Q: The target is a DUF6455 family protein from an unclassified Microvirga: MGSGSPKEPTLRARSWPRSRWVERQASLFGRMMERVGAQPGATARERFEGGFAAACRRCLACPNATDCGRWLEGGGAGEPPSFCANAAFLNRVRASGTA

The starting design is a 94-residue minibinder: NLEEDIDEFAAIVEKILRSMKAKFDKATDEGEKEEFLFMLASMHLYFETYFRMMIRATKDPEDRKKLKEMADEIIKEMREIMDEAEAKEEEAEN

In silico complex, binder last:
């Protein structure tokens, strides 16, 4: 009975994400990183300690993918949008260069 | 050299993915299965994001081609594992 609207992304009604969703979110996050001038760390240790891995997990559960896509298609750059759960991470990384 | 570094990285990633799938296949509790599926999807997103950015950042055409070929193989494996897990969940719901 899939007639109801999905609730918030953190709800238990969504047991696990599909590979199609994962691929969409990876494209969005990579583009967001590039637009704000952020790069992932060069080593796995840097990516985990610098928060890149945690940021990816936030994008997996993101409720704002449509707004993210619109921001990117509208030429967004520099400061990350306030709706983004990774805004703090992106601001920190773009100030320091890499995470 | 670059090709050897990429091959070693790919082997590590594939080993991690097989280990995670094996844990999913052995899970007996729905909460535990859900946790492994989320972890598996998180790793897929991580590596796909990382590879896409690395390919764009690689200027040498031969290096980029090799990186893309390796990334495509790993991403294909990740997609296949995710699709298999999704298919099992759909069968369980019917």
């Amino acid at each position: 009975m899939g007639s109801g609207s999905p609730k918030e992304p953190t709800l238990r009604a969504r047991s696990w994400p599909r590979s199609r969703w994962v691929e969409r979110q990876a494209s969005l996050f990579g583009r967001m990183m590039e637009r704000v001038g952020a790069q992932p760390g060069a080593t796995a240790r840097e990516r985990f300690e610098g928060g890149f891995a945690a940021a990816c997990r936030r994008c997996l559960a993101c409720p704002n993918a449509t707004d993210c896509g619109r921001w990117l298609e509208g030429g967004g750059a520099g400061e990350p949008p306030s709706f983004c759960a990774n805004a703090a991470f992106l601001n920190r990384v773009r100030a320091s260069g890499t995470a | 050299n670059l090709e050897e570094d990429i091959d070693e990285f790919a082997a590590i990633v594939e080993k991690i993915l097989r280990s995670m799938k094996a844990k999913f296949d052995k899970a007996t509790d729905e909460g535990e299965k859900e946790e492994f599926l989320f972890m598996l999807a998180s790793m897929h997103l991580y590596f796909e994001t990382y590879f896409r950015m690395m390919i764009r950042a690689t200027k040498d055409p031969e290096d980029r081609k090799k990186l893309k070929e390796m990334a495509d193989e790993i991403i294909k494996e990740m997609r296949e594992i995710m699709d298999e897990a999704e298919a099992k969940e759909e069968e369980a719901e019917n």

What does the site look like?

A: It is mostly helical. Target V22, A26, F29, F52, A53, C56 and L60 form a nonpolar surface, bordered by charged E23, E34 and R47 and a loop carrying W16 and R18. The binder lays its second helix across this surface, while its third helix reaches the loop and nearby residues. Every structure and binding effect here is computed rather than measured.

Q: Call the best design so far the parent sequence. If it acquires F9W, E34L and R52E, which direction does binding move?

A: Sharply downward, the predictions say. Binder F9, in the first helix, only grazes target R47. In the second helix, binder E34 has no stable partner and R52 rests on target S27. The variant cannot be placed reliably, so contacts do not explain the loss.

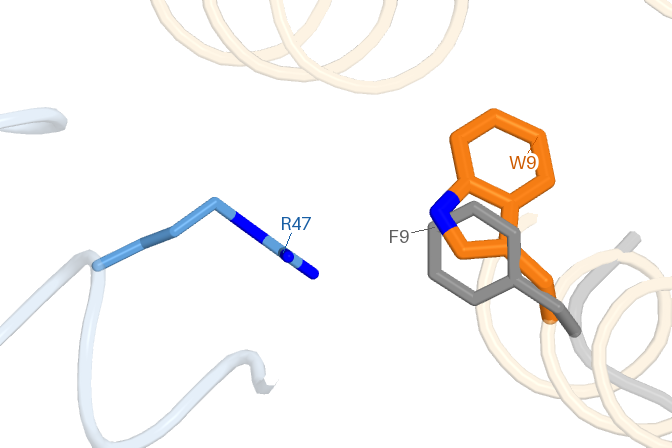
F9W with the variant laid onto the parent's pose, showing the old side chain in gray, the new in orange and target R47 in blue. Here and below, any dashes link polar atoms that lie close in one sampled model; the description keeps to bonds found in a majority of the models.

Q: How would binding shift with Y46R, R56E and E86I?

A: It is predicted to weaken. Midway along the second helix, arginine 46 keeps the tyrosine's nonpolar neighbors but loses target R47, which may repel it. Binder E56 turns a salt bridge with target E34 into a meeting of like charges, and I86, in the third helix, gives up the salt bridge to target R18.

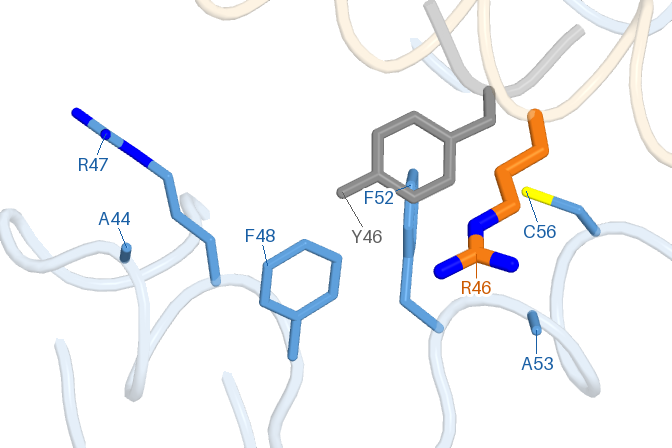
Y46R among target R47, F52, A53 and C56.

Q: Would ordering F9K, L37K and Y46V give me a better binder?

A: No, it is predicted to be far worse. Binder K9 has no lasting contact, and K37, in the second helix, lies against target W16 as leucine does. Binder V46 retains target F52, A53 and C56 but loses both packing and the hydrogen bond with R47, plausibly because it is short and lacks a hydroxyl.

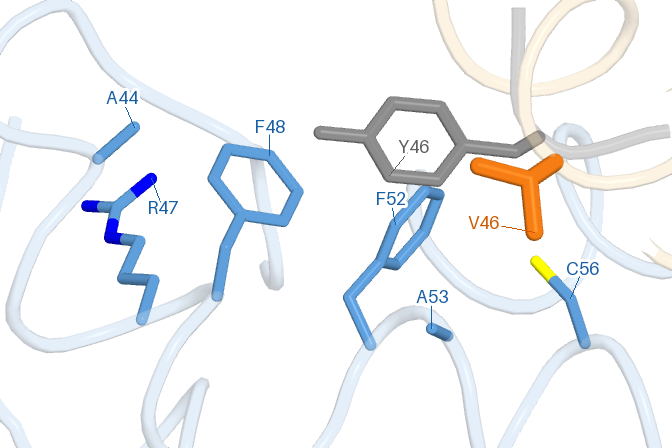
Y46V among target R47, F52, A53 and C56.

Q: Suppose the parent sequence acquires S42V, Y50V and R52I. Which way does binding go?

A: Downward, as modelled. All three sit in the second helix. Binder V42 adds target L60, but V50 loses target P40 and the hydrogen bond to R47, and I52 merely skims the surface. Binder Y46 also lets go of R47, so poorer engagement of that arginine may contribute.

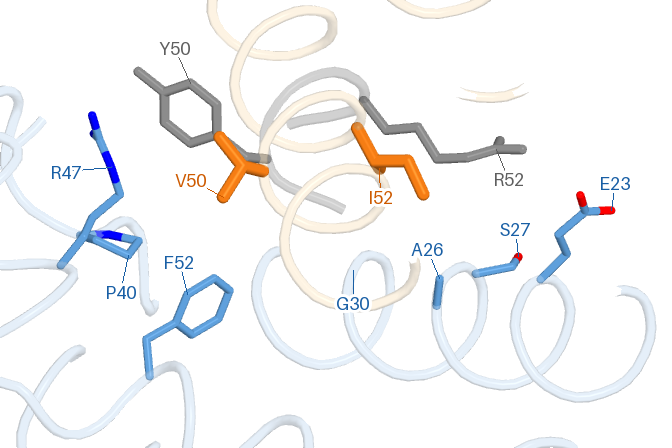
Y50V and R52I with target A26, S27, G30, P40, R47 and F52.

Q: What happens to binding if the binder takes on H44F, T49V and M82L?

A: It is predicted to strengthen, and this becomes the parent sequence. In the second helix, F44 covers target S19, V22 and E23, where histidine meets only V22. Binder V49 exchanges a hydroxyl for a methyl and adds target A26 to F29 and F52. In the third helix, L82 adds target R18 to S19. Fuller nonpolar packing may outweigh the lost hydrogen bond from binder Y50 to target R47, though no single replacement can be credited.

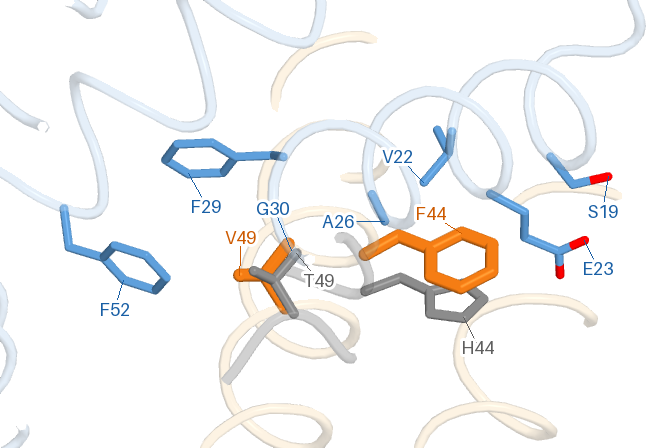
T49V and H44F with target S19, V22, E23, A26, F29 and F52.

Q: Would F38I, A41I and F44D improve on what I have now?

A: No, the computed result is far worse. In the second helix, I38 leaves target R57 and L60 for L11, while the bulkier I41 adds target A13 and R18 to L60. Binder D44 keeps only target V22, and its negative charge probably suits the neighborhood of target E23 poorly.

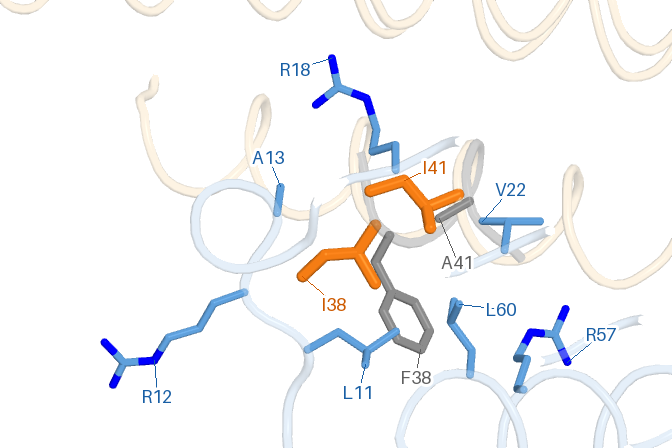
A41I and F38I with target L11, A13, R18, R57 and L60.

Q: Where would S42T, Y46L and D83H move binding?

A: Steeply downward, by prediction. Binder T42 settles against target A53 and R57, and H83, in the third helix, hydrogen bonds to target E23 instead of S19. Binder L46 loses target R47 and C56, suggesting that hydrophobicity alone cannot substitute for tyrosine's reach.

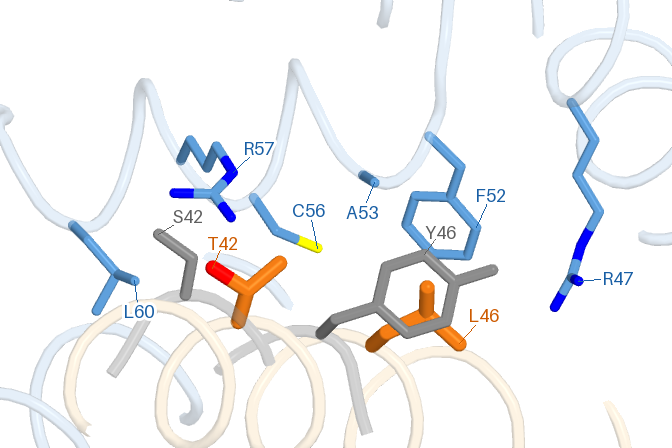
Y46L and S42T with target R47, F52, A53, C56 and R57.

Q: How would binding respond to L45I, Y46E and Y50F?

A: It is expected to weaken. At the center of the interface, binder I45 gains target F29 but loses V22 and Q25. Binder F50 moves from target R47 to F52, while E46 forms a salt bridge with R47. That charge pair apparently cannot make up for the altered packing.

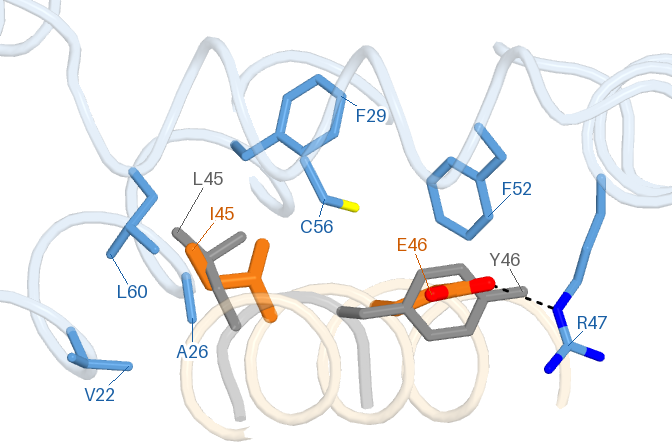
L45I and Y46E with target V22, A26, F29, R47, F52 and C56.

Q: Would I get a better binder with A41I, L45V and R79Q?

A: No, a much worse one is predicted. In the parent sequence, A41 and L45 both touch target L60, and R79, in the third helix, pairs with target E23. The variant has no dependable pose, so crowding at 41, a cavity at 45 and the missing charge are only possible explanations.

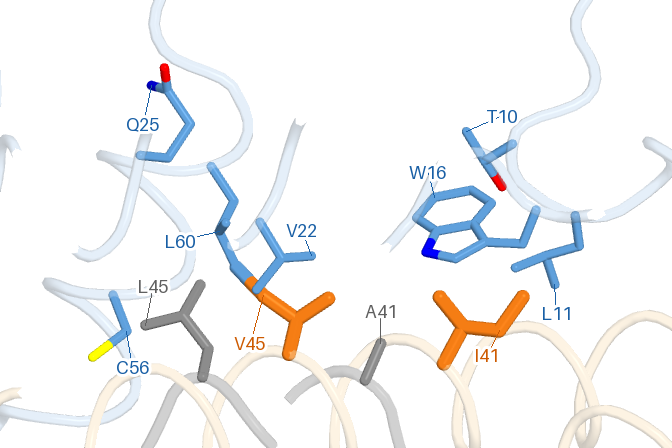
L45V and A41I with target W16, V22, Q25, C56 and L60.

Q: If a round brings in F44E, Y46F and Y50D, which direction does binding take?

A: Far downward in the model, and the binder sits differently. Its E44 abandons the phenylalanine's patch and just brushes target R18. Binder F46 loses target R47 and spreads toward Q25, F29 and L60, while binder D50 pairs with R47. These contacts belong to another arrangement, so they say little about fit in the original one.

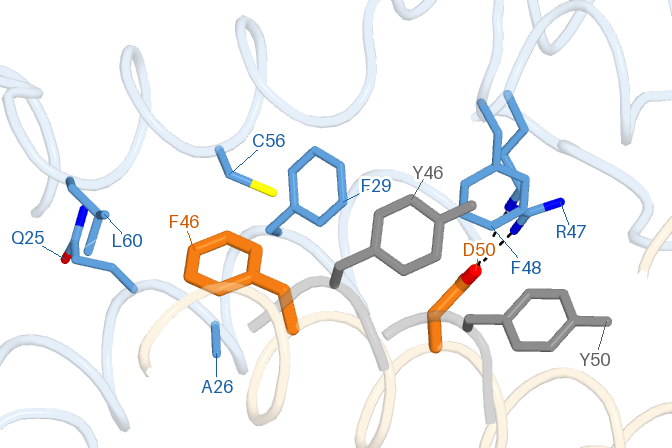
Y46F and Y50D with target Q25, A26, F29, R47, C56 and L60.

Q: How would binding change with F44M, Y50R and R52E?

A: It is predicted to stay about level, so the parent sequence stands. Binder M44 covers the same target residues as phenylalanine, suggesting that a ring is not essential. Binder R50 trades target R47 for packing on F52 and a salt bridge with target E49. That may offset binder E52 losing target G30 and the salt bridge to target E34.

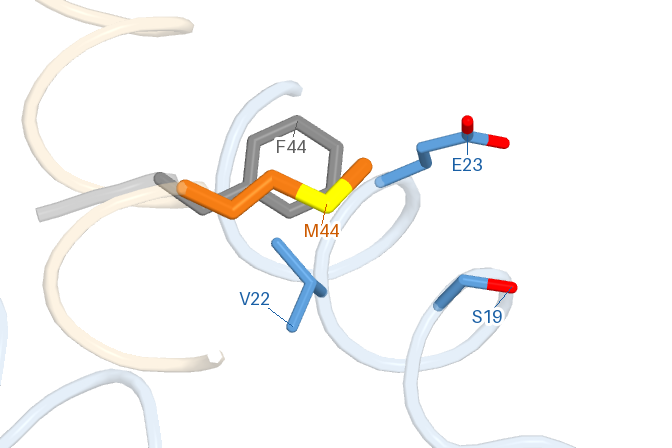
F44M beside target S19, V22 and E23.

Q: Would ordering Y46T, V49I and R52K get me an improvement?

A: No, predicted binding is much poorer. Binder I49 keeps valine's partners, but T46 loses target R47 and A53, and K52 holds no persistent contact. Since the previous round tolerates losing the contacts at binder position 52, the shortened side chain at 46 is a likelier cause.

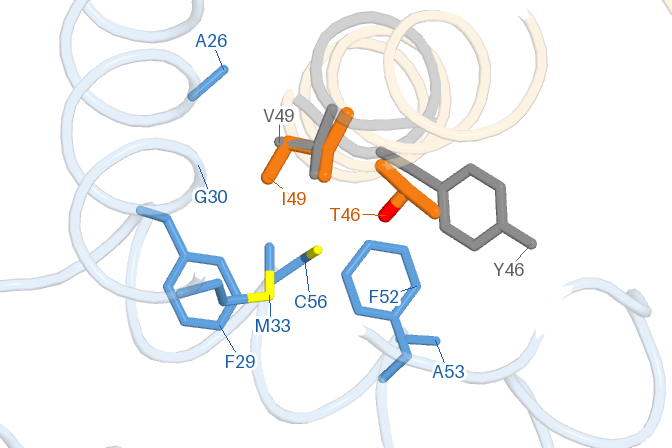
V49I and Y46T with target A26, F29, F52, A53 and C56.

Q: Imagine adding Y46N, R56Y and E86Q. Which way does binding move?

A: Downward, according to the prediction. Binder N46 keeps only target F52 and C56. Binder Y56 and Q86 still touch target E34 and R18 respectively, but as neutral residues they lose the salt bridges. A new bridge from binder E90 to R18 seems insufficient compensation.

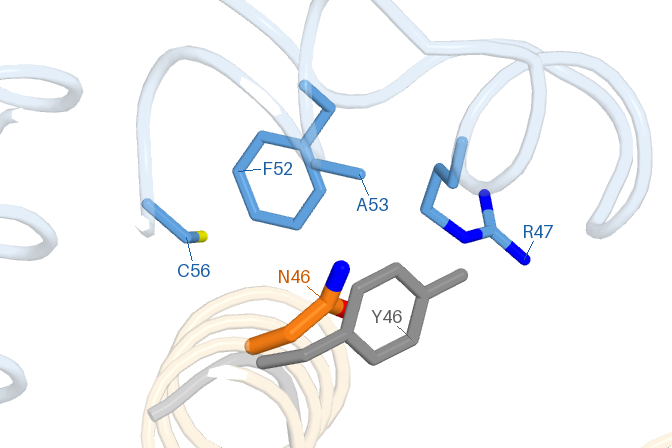
Y46N with target R47, F52, A53 and C56.

Q: What would Y46A, R79V and D83K do to binding?

A: They are predicted to weaken it greatly. Binder A46 reaches only target F52. In the third helix, V79 touches target E23 without a salt bridge, and K83 loses the hydrogen bond to target S19. Both central packing and polar anchoring probably suffer.

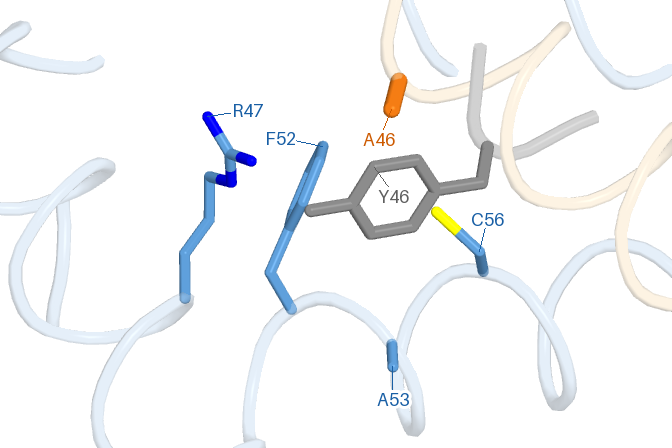
Y46A with target R47, F52, A53 and C56.

Q: Would L37Y, F44Y and L82D make a better binder?

A: No, the modelled binder is far worse, and its pose shifts. Binder Y37 hydrogen bonds to the target backbone at P17 and S19, and Y44 exchanges target S19 for A26. Binder D82 replaces leucine's packing with a salt bridge to target R14 and hydrogen bonds to S19. Stripping water from these polar groups may cost more than the bonds return, but the contacts alone do not explain the drop.

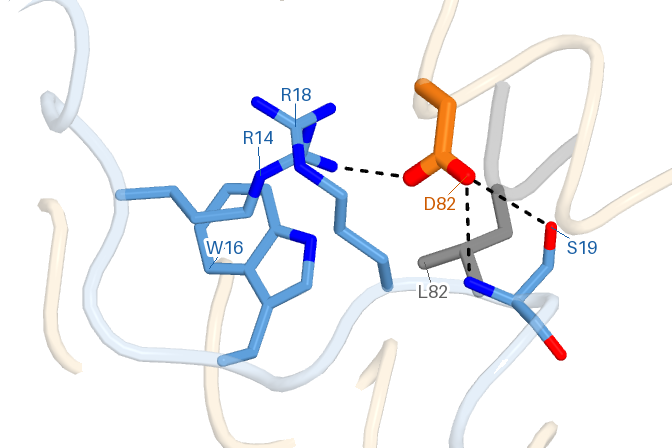
L82D with target R14, W16, R18 and S19, the old binder laid onto the new pose.

Q: If the parent sequence picks up R56K, L82V and E93F, where does binding go?

A: Probably nowhere: the prediction is about flat, and these are not carried forward. Binder K56 preserves the salt bridge to target E34, suggesting that either positive side chain serves. In the third helix, V82 keeps target S19 but not R18, and position 93 has no steady partner before or after.

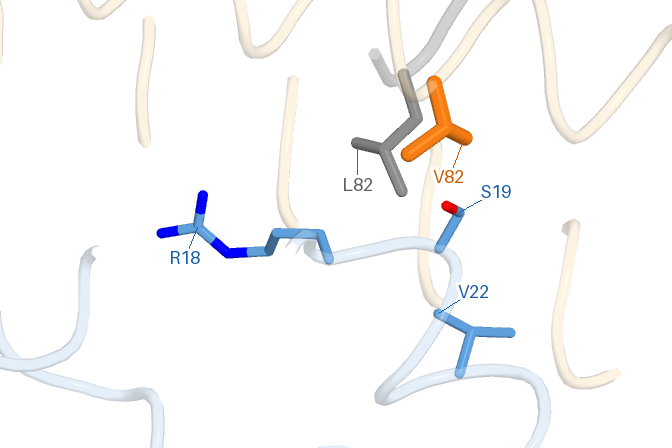
L82V beside target R18, S19 and V22.

Q: How would binding shift if the binder took on E30L, F38N and R52K?

A: It is predicted to strengthen, making this the parent sequence. All three lie in the second helix. Binder N38 leaves target R57 and L60 to rest on W16 and hydrogen bond to the backbone of S15, a job an amide suits. Nearby, binder E34, L37 and A41 gain target S15, W16 and P17 respectively. Binder L30 and K52 only graze target R12 and R31, with K52 giving up the bridge to target E34. A closer fit around the loop plausibly explains the gain, though F38N is never tested alone.

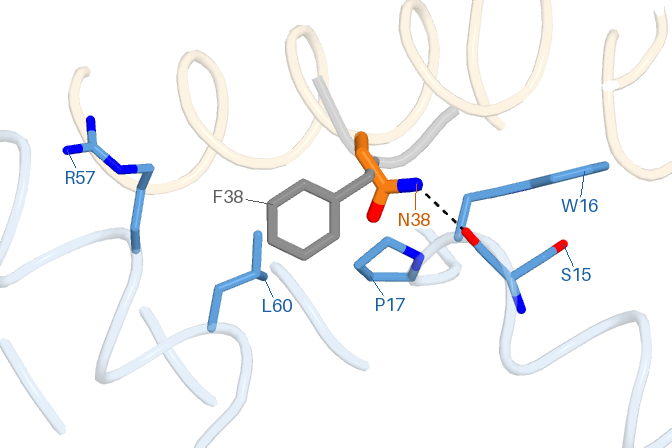
F38N with target S15, W16, P17, R57 and L60.

Q: Which design comes out best overall?

A: The one carrying E30L, F38N, H44F, T49V, R52K and M82L. It is predicted to bind far better than the start, with a confidently modelled interface.

Its sequence is: NLEEDIDEFAAIVEKILRSMKAKFDKATDLGEKEEFLNMLASMFLYFEVYFKMMIRATKDPEDRKKLKEMADEIIKEMREILDEAEAKEEEAEN

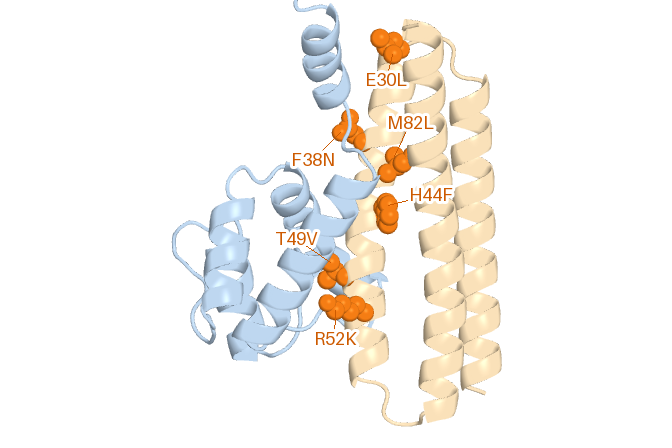
The whole final complex, with the target pale blue, the binder pale orange and side chains that differ from the start as orange spheres.

Q: What does this target want from a binder?

A: The predictions favor a nonpolar core on the second helix: phenylalanine or methionine at 44 over target V22, leucine at 45 against target A26, C56 and L60, and valine at 49 against target F29 and F52. They favor tyrosine at 46, which combines packing with a hydrogen bond to target R47. Every round replacing it fares worse, although other replacements always come along.

Around that core, they favor binder N38 at target S15 and W16, a small residue at 41, an aliphatic one at 82, and D83 bonded to target S19. Charges are best matched, with binder R56 or K56 at target E34, R79 at target E23, and E86 at target R18. Binder positions 50 and 52 appear more forgiving.

The predictions argue against acids at 44 or 82, isoleucine at 41, beta-branched residues at 45, and trading established packing for new polar bonds.